Student: Which surface of the target does this binder cover?

Tutor: The target is an archaeal NusA, a probable transcription termination protein. The binder, a nanobody, covers an exposed strand, the acid-rich loop that follows it, and a neighbouring patch of hydrophobic side chains. A structure prediction model supplies every structure and binding outcome we discuss, so none of them is a measurement.

Student: Here is the target sequence: MKQKVFFNSETLKTMSLFEKVTRSRLKDCFEDNNNLLIFVVDSGELKKAVGKAAANVKKLETMLKRKIRIIEYHDNITRFIKSLIFPMKVADIEIGTYDQMSSEEKAEAIITIIPQDHKTRGLIIGRNASNLRNYEFIVKKYFPIRELKVQ

And here is the starting nanobody: QVQLQESGGGLVQPGGSLRLSCAASGRTSGDIVAGWFRQAPGKGREFVASINTILNIIDYTDSVKGRFTISRDNAKNTMYLQMNNLKPEDTATYYCARRRKWSPNHSESRYHHWGQGTQVTVSS

Co-folded model of the target and the binder:
């Protein structure tokens, strides 16, 4: 019988290895929708975690035998989204709600990315909206949003 | 019909304090951002502060950070601007405003419901 409260033992081992290799403060570890292993570091830790010329990323990928990505947490949602989609640039990020007639207790945050051009829009969305759904999954881990959209 | 009414303006000496209120009546659902603007004589309306009511994002223009505090009283459907350490350059007509969507860009053209304004004069 397996008693898991928050992390399984394999995830805890992976997080420990990451902290040992990078000497950075790790906030979270999970797989995204594309089976990429995501490590979320505290604000200000990204450069140290990645290492010179991505040395730590390469070392971790060899040790874990899978592709990884390191992202930086920000408590500001627009900074987090901009960091997540880097190096793509956007004209704006808006926060609204669905149904203009809904009660305040039912209001949910709808995030809309305003891309600078059609090419950037396409890159953010990805094939069959796969990139957009993945960004939405990651943002939802830290921010109480209903949906992530691109205009 | 959303109607916004500011109050709490007046004449105050430099270093003094005022608290502005903005009471909202009518349907306010969907207008998730409440903000304050000000307009000095001969100048355009400039952004002062805002609050996003869903995610509690609060923004201030640089010149008021640390001196002004925006807040809400949920029970009264009222927004406040506490203004401390007032300076002569804070002299303006202050307007509350609402918009449907939050973004980092707080230009006045993005706000669609406006109050009538309340005068704040900071003078010796």
């Amino acid at each position: 019988m397996k008693q898991k409260v928050f992390f399984n033992s394999e995830t805890l081992k992976t997080m420990s290895l990451f902290e040992k290799v990078t000497r950075s403060r790790l906030k979270d570890c999970f797989e995204d929708n594309n089976n990429l292993l995501i490590f979320v570091v505290d604000s200000g830790e990204l450069k140290k975690a990645v290492g010179k010329a991505a040395a730590n990323v390469k070392k971790l990928e060899t040790m874990l035998k899978r592709k990884i990505r390191i992202i930086e947490y920000h408590d500001n949602i627009t900074r987090f989204i901009k960091s997540l989609i880097f190096p793509m640039k956007v004209a704006d990020i808006e926060i609204g709600t669905y149904d203009q007639m809904s009660s305040e207790e039912k209001a949910e945050a709808i995030i809309t990315i305003i891309p600078q051009d059609h090419k950037t829009r396409g890159l953010i969305i990805g094939r069959n909206a796969s990139n957009l759904r993945n960004y939405e999954f990651i943002v939802k881990k830290y921010f109480p949003i209903r949906e992530l959209k691109v205009q | 019909q959303v109607q916004l009414q500011e109050s709490g303006g007046g004449l105050v000496q430099p270093g003094g304090s005022l608290r502005l209120s903005c009471a909202a009546s009518g349907r306010t659902s969907g207008d998730i951002v409440a903000g304050w603007f000000r307009q000095a004589p001969g100048k355009g309306r400039e952004f002062v502060a805002s609050i996003n009511t869903i995610l509690n994002i609060i923004d201030y223009t640089d010149s008021v950070k640390g001196r002004f505090t925006i807040s809400r009283d949920n029970a009264k459907n009222t927004m406040y601007l506490q203004m401390n350490n007032l300076k002569p350059e804070d002299t303006a007509t202050y307007y509350c405003a609402r918009r449907r969507k939050w973004s980092p860009n707080h230009s006045e053209s993005r706000y669609h419901h406006w109050g009538q304004g309340t005068q704040v004069t900071v003078s010796s």

How do they meet?

Tutor: We number each chain sequentially, without an antibody numbering scheme. In CDR1, binder Ile32 lies against target Ile95, Gly96 and Thr97. In CDR2, binder Ile54 and Leu55 meet the area around target Ala109. In CDR3, binder Trp102 rests on target Thr78 and Ile95 and forms a backbone hydrogen bond with the latter, while binder Lys101 and Arg110 make salt bridges to target Glu94 and Asp92, respectively. Each design is one binder edit, compared with the parent, meaning the best design so far.

Student: What happens with Ile54Phe in CDR2?

Tutor: It underperforms the parent in silico by a wide margin. Ile54 packs against target Thr97, Ala107, Glu108 and Ala109, whereas with phenylalanine the model cannot place the binder reliably. Both side chains are hydrophobic, so shape is the likely problem: a broad, rigid ring may not fit where a compact, branched group does.

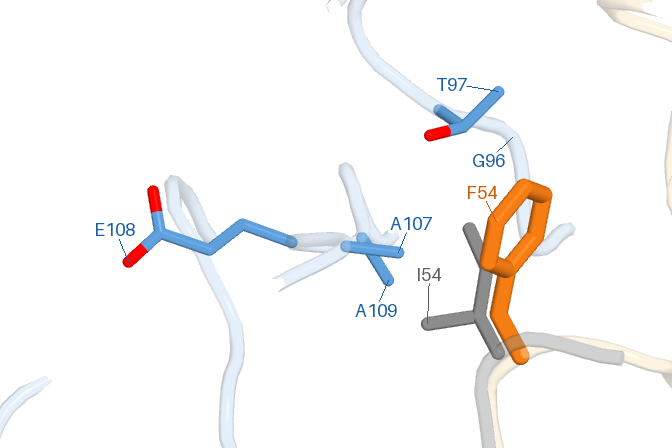
Binder Ile54Phe near target Thr97, Ala107, Glu108 and Ala109, with the old side chain gray, the new one orange and target residues blue. Throughout, dashed lines are the polar contacts of just the one model drawn; some don't hold up in repeat predictions, and the text doesn't count them.

Student: And Arg100Ser, in CDR3?

Tutor: That design underperforms in silico. The arginine only grazes target Ile95 and Gly96, and serine keeps just the faint contact with Ile95. Such small contact changes explain little, but the edit also removes a long, positive side chain near an acidic region, which may matter.

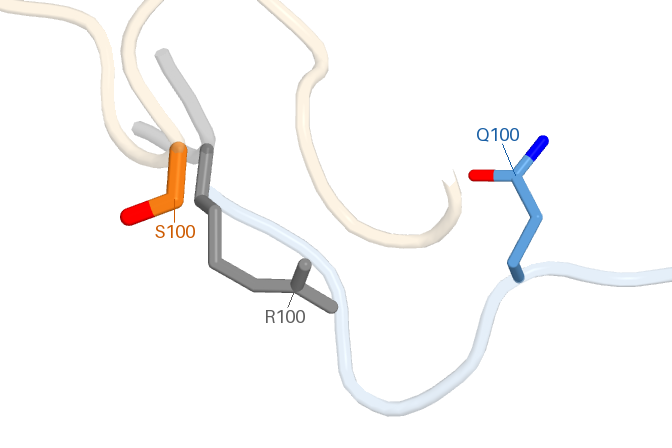
Binder Arg100Ser with target Gln100.

Student: What about Arg100Lys at the same position?

Tutor: It matches the parent in silico. Lysine brushes target Ile95, Gly96 and Asp99, and elsewhere binder Arg98 gains a salt bridge to target Glu104, with no net benefit. Taken with the serine result, this suggests that length or positive charge is useful here, and that either basic residue can supply it. The parent keeps its arginine.

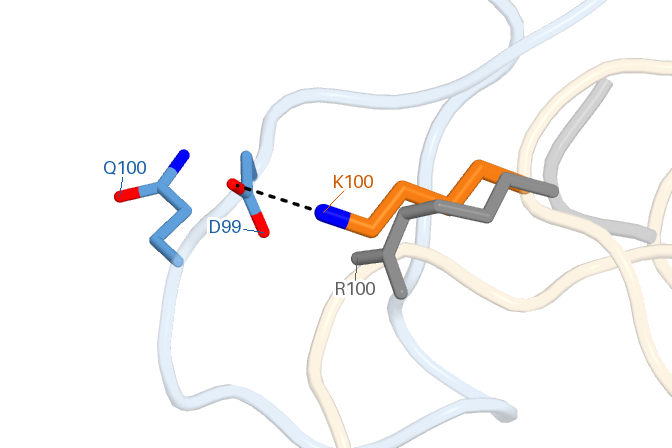
Binder Arg100Lys with target Asp99 and Gln100.

Student: How does Ser103Leu fare, further along CDR3?

Tutor: It underperforms heavily in silico. Ser103 sits against target Glu94, directly after binder Trp102 and its backbone bond to the strand. With leucine, no dependable binding arrangement emerges. The edit adds bulk and removes a hydroxyl, and this design alone cannot separate the two effects.

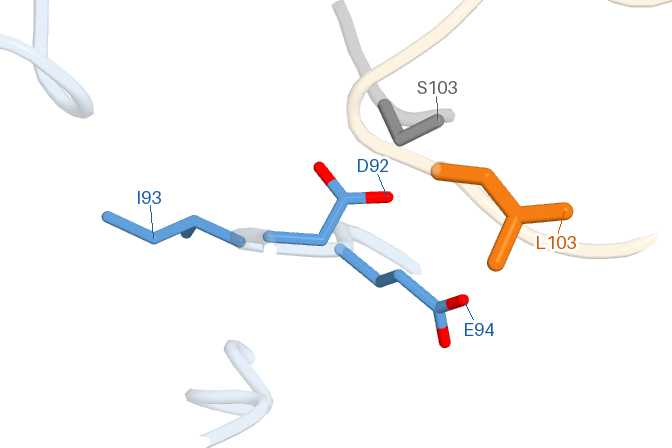
Binder Ser103Leu, laid onto the parent's pose, with target Asp92, Ile93 and Glu94.

Student: What does Leu55Lys do in CDR2?

Tutor: In silico, it underperforms by a large margin. Leu55 nestles against target Ile95, Ala109 and Pro144, all nonpolar, and the lysine version has no trustworthy docked position. Burying a charge there would probably mean stripping away its water without offering it a partner. Acidic residues elsewhere on a target do not make every site suitable for lysine.

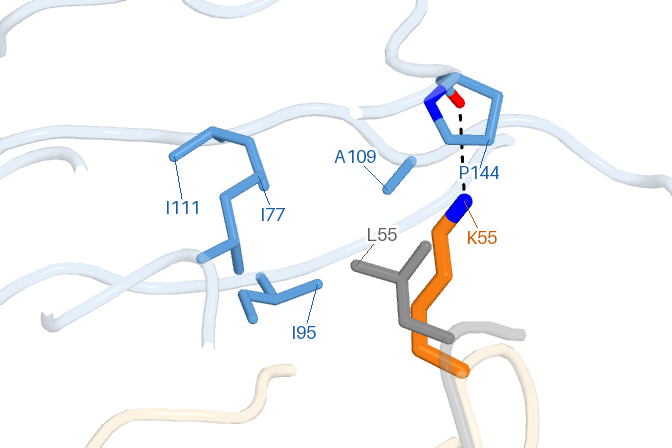
Binder Leu55Lys with target Ile77, Ile95, Ala109, Ile111 and Pro144.

Student: And Ile54Asp, next door?

Tutor: This one underperforms severely in silico. In place of isoleucine's packing on target Thr97 and the stretch from Ala107 to Ala109, the model gives only an uncertain complex. Aspartate is close in size, but it offers little nonpolar surface and brings a negative charge toward target Glu108. Together with the phenylalanine result, this points to a need for both a compact shape and hydrophobic character.

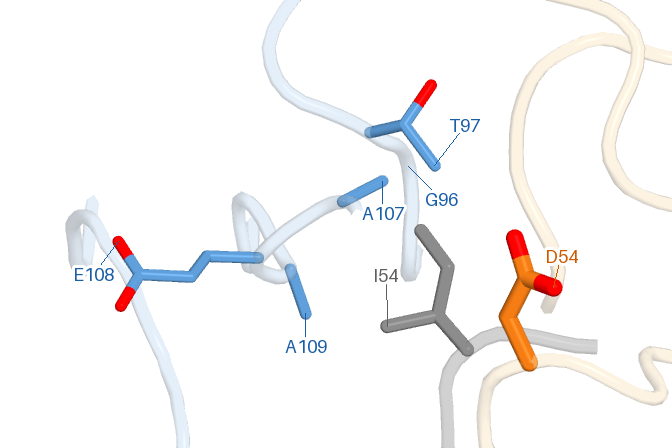
Binder Ile54Asp with target Gly96, Thr97, Ala107, Glu108 and Ala109.

Student: What comes of Ser103Gly?

Tutor: The design greatly underperforms the parent in silico. The side chain that rests on target Glu94 is gone, and the binder's placement becomes unreliable. Since glycine and leucine both do badly, excess bulk cannot be the whole explanation. Both lack the hydroxyl, and glycine may also loosen the loop.

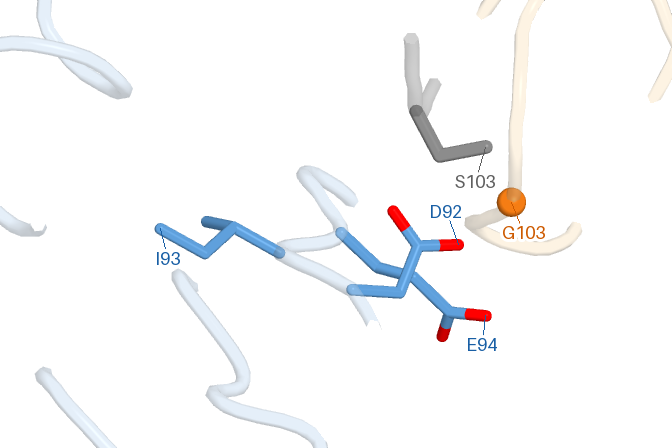
Binder Ser103Gly, laid onto the parent's pose, with target Asp92, Ile93 and Glu94.

Student: How about Pro104Ser, the following CDR3 position?

Tutor: It outperforms the parent in silico and is carried forward. Proline and serine both make only glancing contact with target Asp92 and Ile93, so the contacts do not explain the gain. Serine does free the backbone from proline's ring and adds an amide hydrogen and a hydroxyl, which could help the loop settle beside the strand.

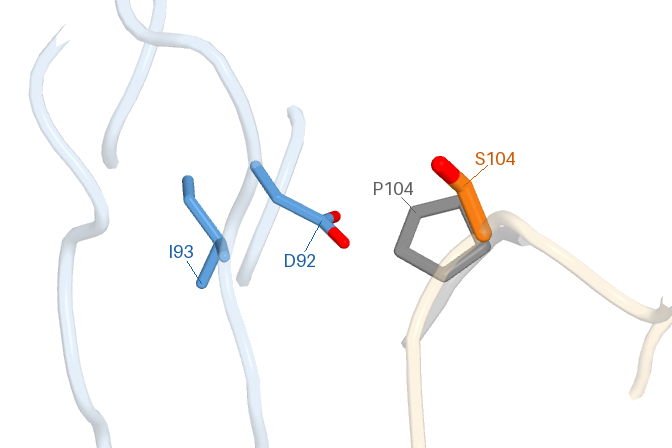
Binder Pro104Ser with target Asp92 and Ile93.

Student: With that as the parent, what does Ser103Ala do?

Tutor: It underperforms sharply in silico. In this parent, Ser103 only skims target Asp92, Ile93 and Glu94, yet alanine leaves the model unable to settle on a complex. Alanine is essentially serine without its hydroxyl, so that group is the simplest link among the leucine, glycine and alanine results. It may support the loop's shape, though the contacts with the target do not establish its role.

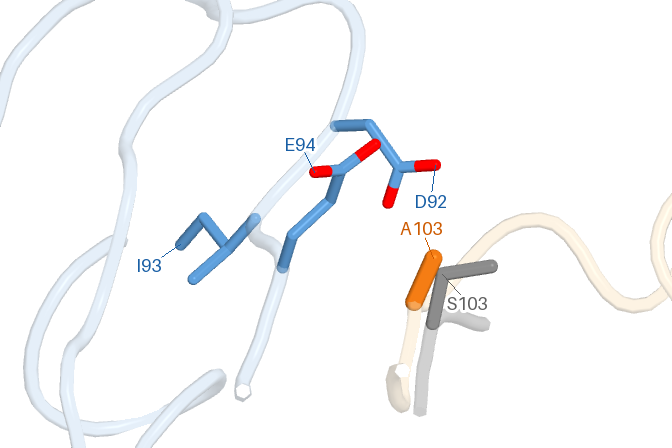
Binder Ser103Ala with target Asp92, Ile93 and Glu94.

Student: What is the outcome for Leu55Phe?

Tutor: It outperforms in silico, giving a new parent that also retains Ser104. Leucine here packs against target Ile77, Ile95, Ala109 and Pro144. Phenylalanine keeps those contacts and reaches target Phe143 as well, so the ring plausibly fills the hydrophobic patch more completely. That also fits the poor result with lysine.

The rest of the interface shifts too. Binder Ser104 now hydrogen bonds to target Asp92, including through the backbone. Binder Ile32 loses its packing on target Thr97, and the salt bridges from binder Arg100 to target Asp99 and from binder Lys101 to target Glu94 disappear. The design gains overall despite those losses.

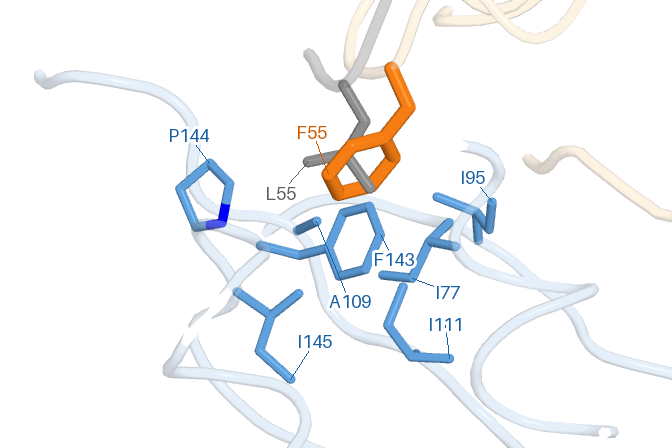
Binder Leu55Phe with target Ile77, Ile95, Ala109, Phe143 and Pro144.

Student: Over in CDR1, what about Gly30Arg?

Tutor: The design is level with the parent in silico. Glycine lightly touches target Thr97 and Gln100, while arginine packs against target Asp99. The charges are complementary, but a flexible side chain at an exposed edge may gain little over being surrounded by water. Gly30 stays.

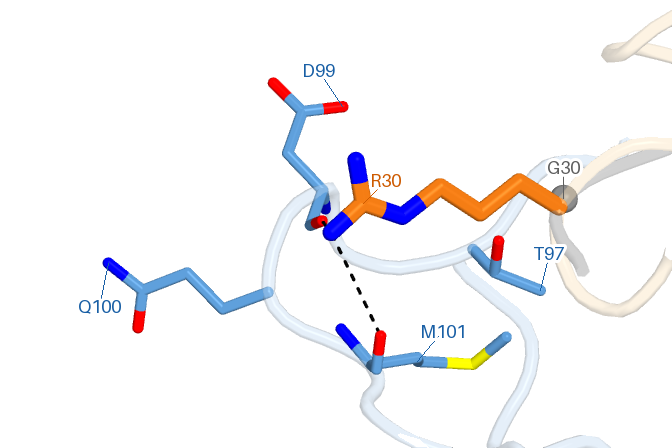
Binder Gly30Arg with target Thr97, Asp99, Gln100 and Met101.

Student: And its neighbour, with Ser29Ala?

Tutor: There is no appreciable change in silico. Serine grazes target Gln100 and Met101, and alanine grazes target Gln100 and Ser102. This hydroxyl seems dispensable, although the same chemical change is very costly at binder position 103. The edit is not kept.

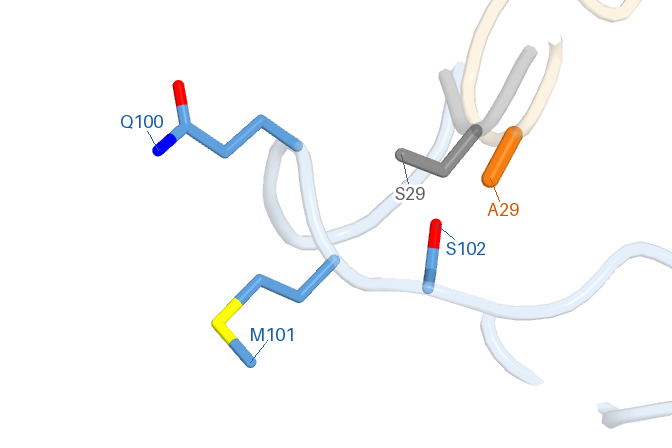
Binder Ser29Ala with target Gln100, Met101 and Ser102.

Student: How does Ile54Asp behave in the parent that has Phe55 and Ser104?

Tutor: It underperforms in silico, though by less than it does against the starting design. Isoleucine packs on target Thr97 and Ala109, whereas aspartate holds no consistent contact. The binder still docks, with its Asn56 now against target Asp75 and its Trp102 against target Ile93. The improved parent may cushion the loss, but aspartate still appears ill suited to this site.

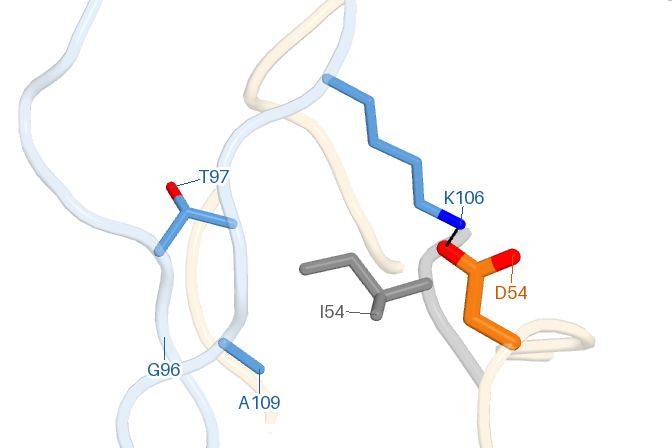
Binder Ile54Asp with target Gly96, Thr97, Lys106 and Ala109.

Student: What does Arg110Tyr do in CDR3?

Tutor: It ties with the parent in silico. By now the arginine makes only marginal contact with target Glu94, and tyrosine finds no lasting partner. Elsewhere, binder Ile54 gains packing on target Lys106 while binder Phe55 loses it on target Pro144. Position 110 seems peripheral in this parent, despite its salt bridge in the starting design, and the arginine remains.

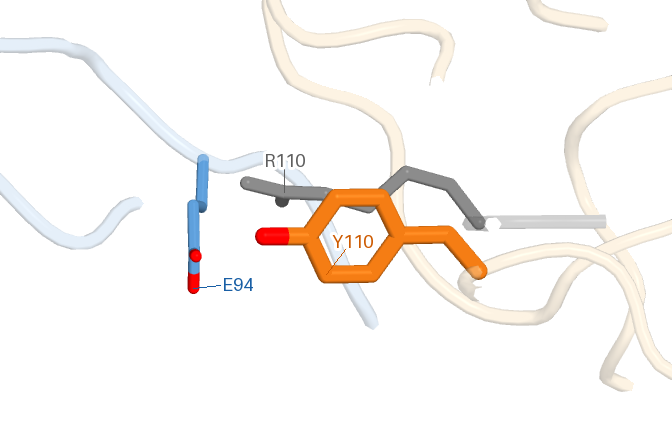
Binder Arg110Tyr with target Glu94.

Student: And Asn52Val in CDR2?

Tutor: This design outperforms the parent in silico and takes its place. Asparagine just brushes target Ile95, and valine has no persistent contact with the target, so direct packing cannot account for the gain. One possibility is that the branched, nonpolar side chain steadies the loop that presents binder Ile54 and Phe55.

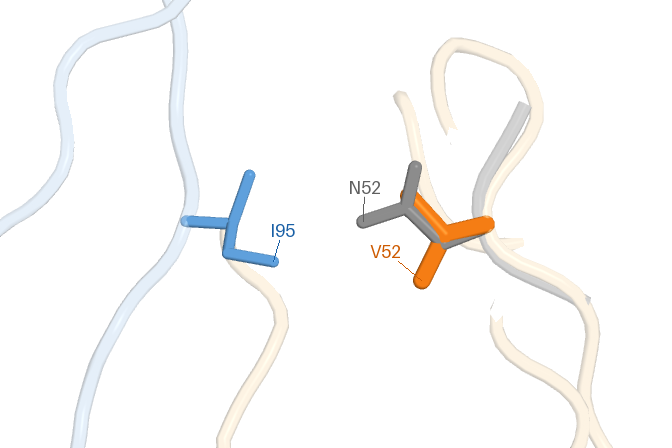
Binder Asn52Val with target Ile95.

Student: What happens to Gly30Arg now that Val52 is in place?

Tutor: Again it performs on a par with the parent in silico. Glycine's light contacts with target Thr97, Gln100 and Ser102 give way to equally light ones with target Thr97, Asp99 and Glu105. Binder Ser29 loses its packing on target Met101, and binder Arg98 loses a salt bridge to target Glu104. Arginine is tolerated in both parents without helping either, so glycine stays.

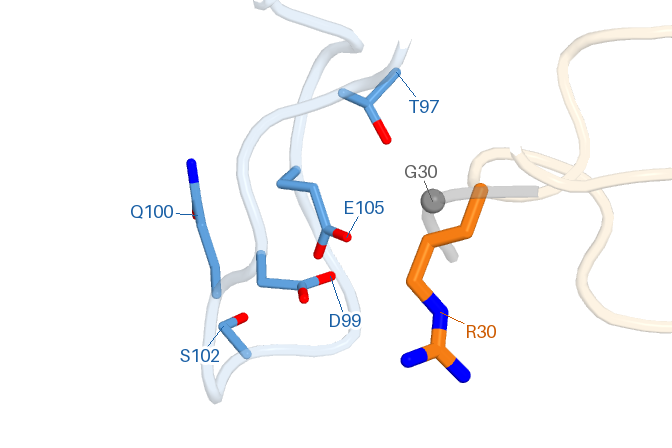
Binder Gly30Arg with target Thr97, Asp99, Gln100, Ser102 and Glu105.

Student: Which design is the best overall?

Tutor: The one with Asn52Val+Leu55Phe+Pro104Ser. It far outperforms the starting design in silico, and its interface is predicted with confidence.

Its sequence is: QVQLQESGGGLVQPGGSLRLSCAASGRTSGDIVAGWFRQAPGKGREFVASIVTIFNIIDYTDSVKGRFTISRDNAKNTMYLQMNNLKPEDTATYYCARRRKWSSNHSESRYHHWGQGTQVTVSS

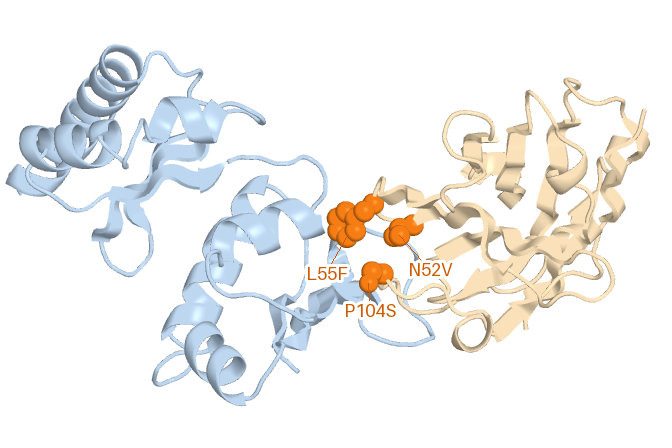
The whole final complex, with the target pale blue, the binder pale orange and the side chains that differ from the start as orange spheres.

Student: So what does this target want from a binder?

Tutor: The predictions favor hydrophobic packing alongside hydrogen bonds to the exposed strand. In the final model, binder Phe55 lies among target Ile77, Ile95, Lys106, Ala109, Phe143 and Ile145, where an aromatic ring does best of the residues tried. Position 54 favors compact, hydrophobic isoleucine, here against target Glu104, Glu105, Lys106 and Ala109. Binder Trp102 and Ile32 also meet target Ile95, and binder Arg98 pairs with target Glu104, although no edit tests those positions.

In CDR3, the predictions favor serine at 103, serine at 104 for bonding to target Asp92, and a long basic residue at 100. Valine is preferred to asparagine at 52, probably for an indirect reason, while positions 29, 30 and 110 tolerate the edits tried without gaining from them. For predicted binding, avoid phenylalanine or aspartate at 54, lysine at 55, shortening 100 to serine, and losing the hydroxyl at 103.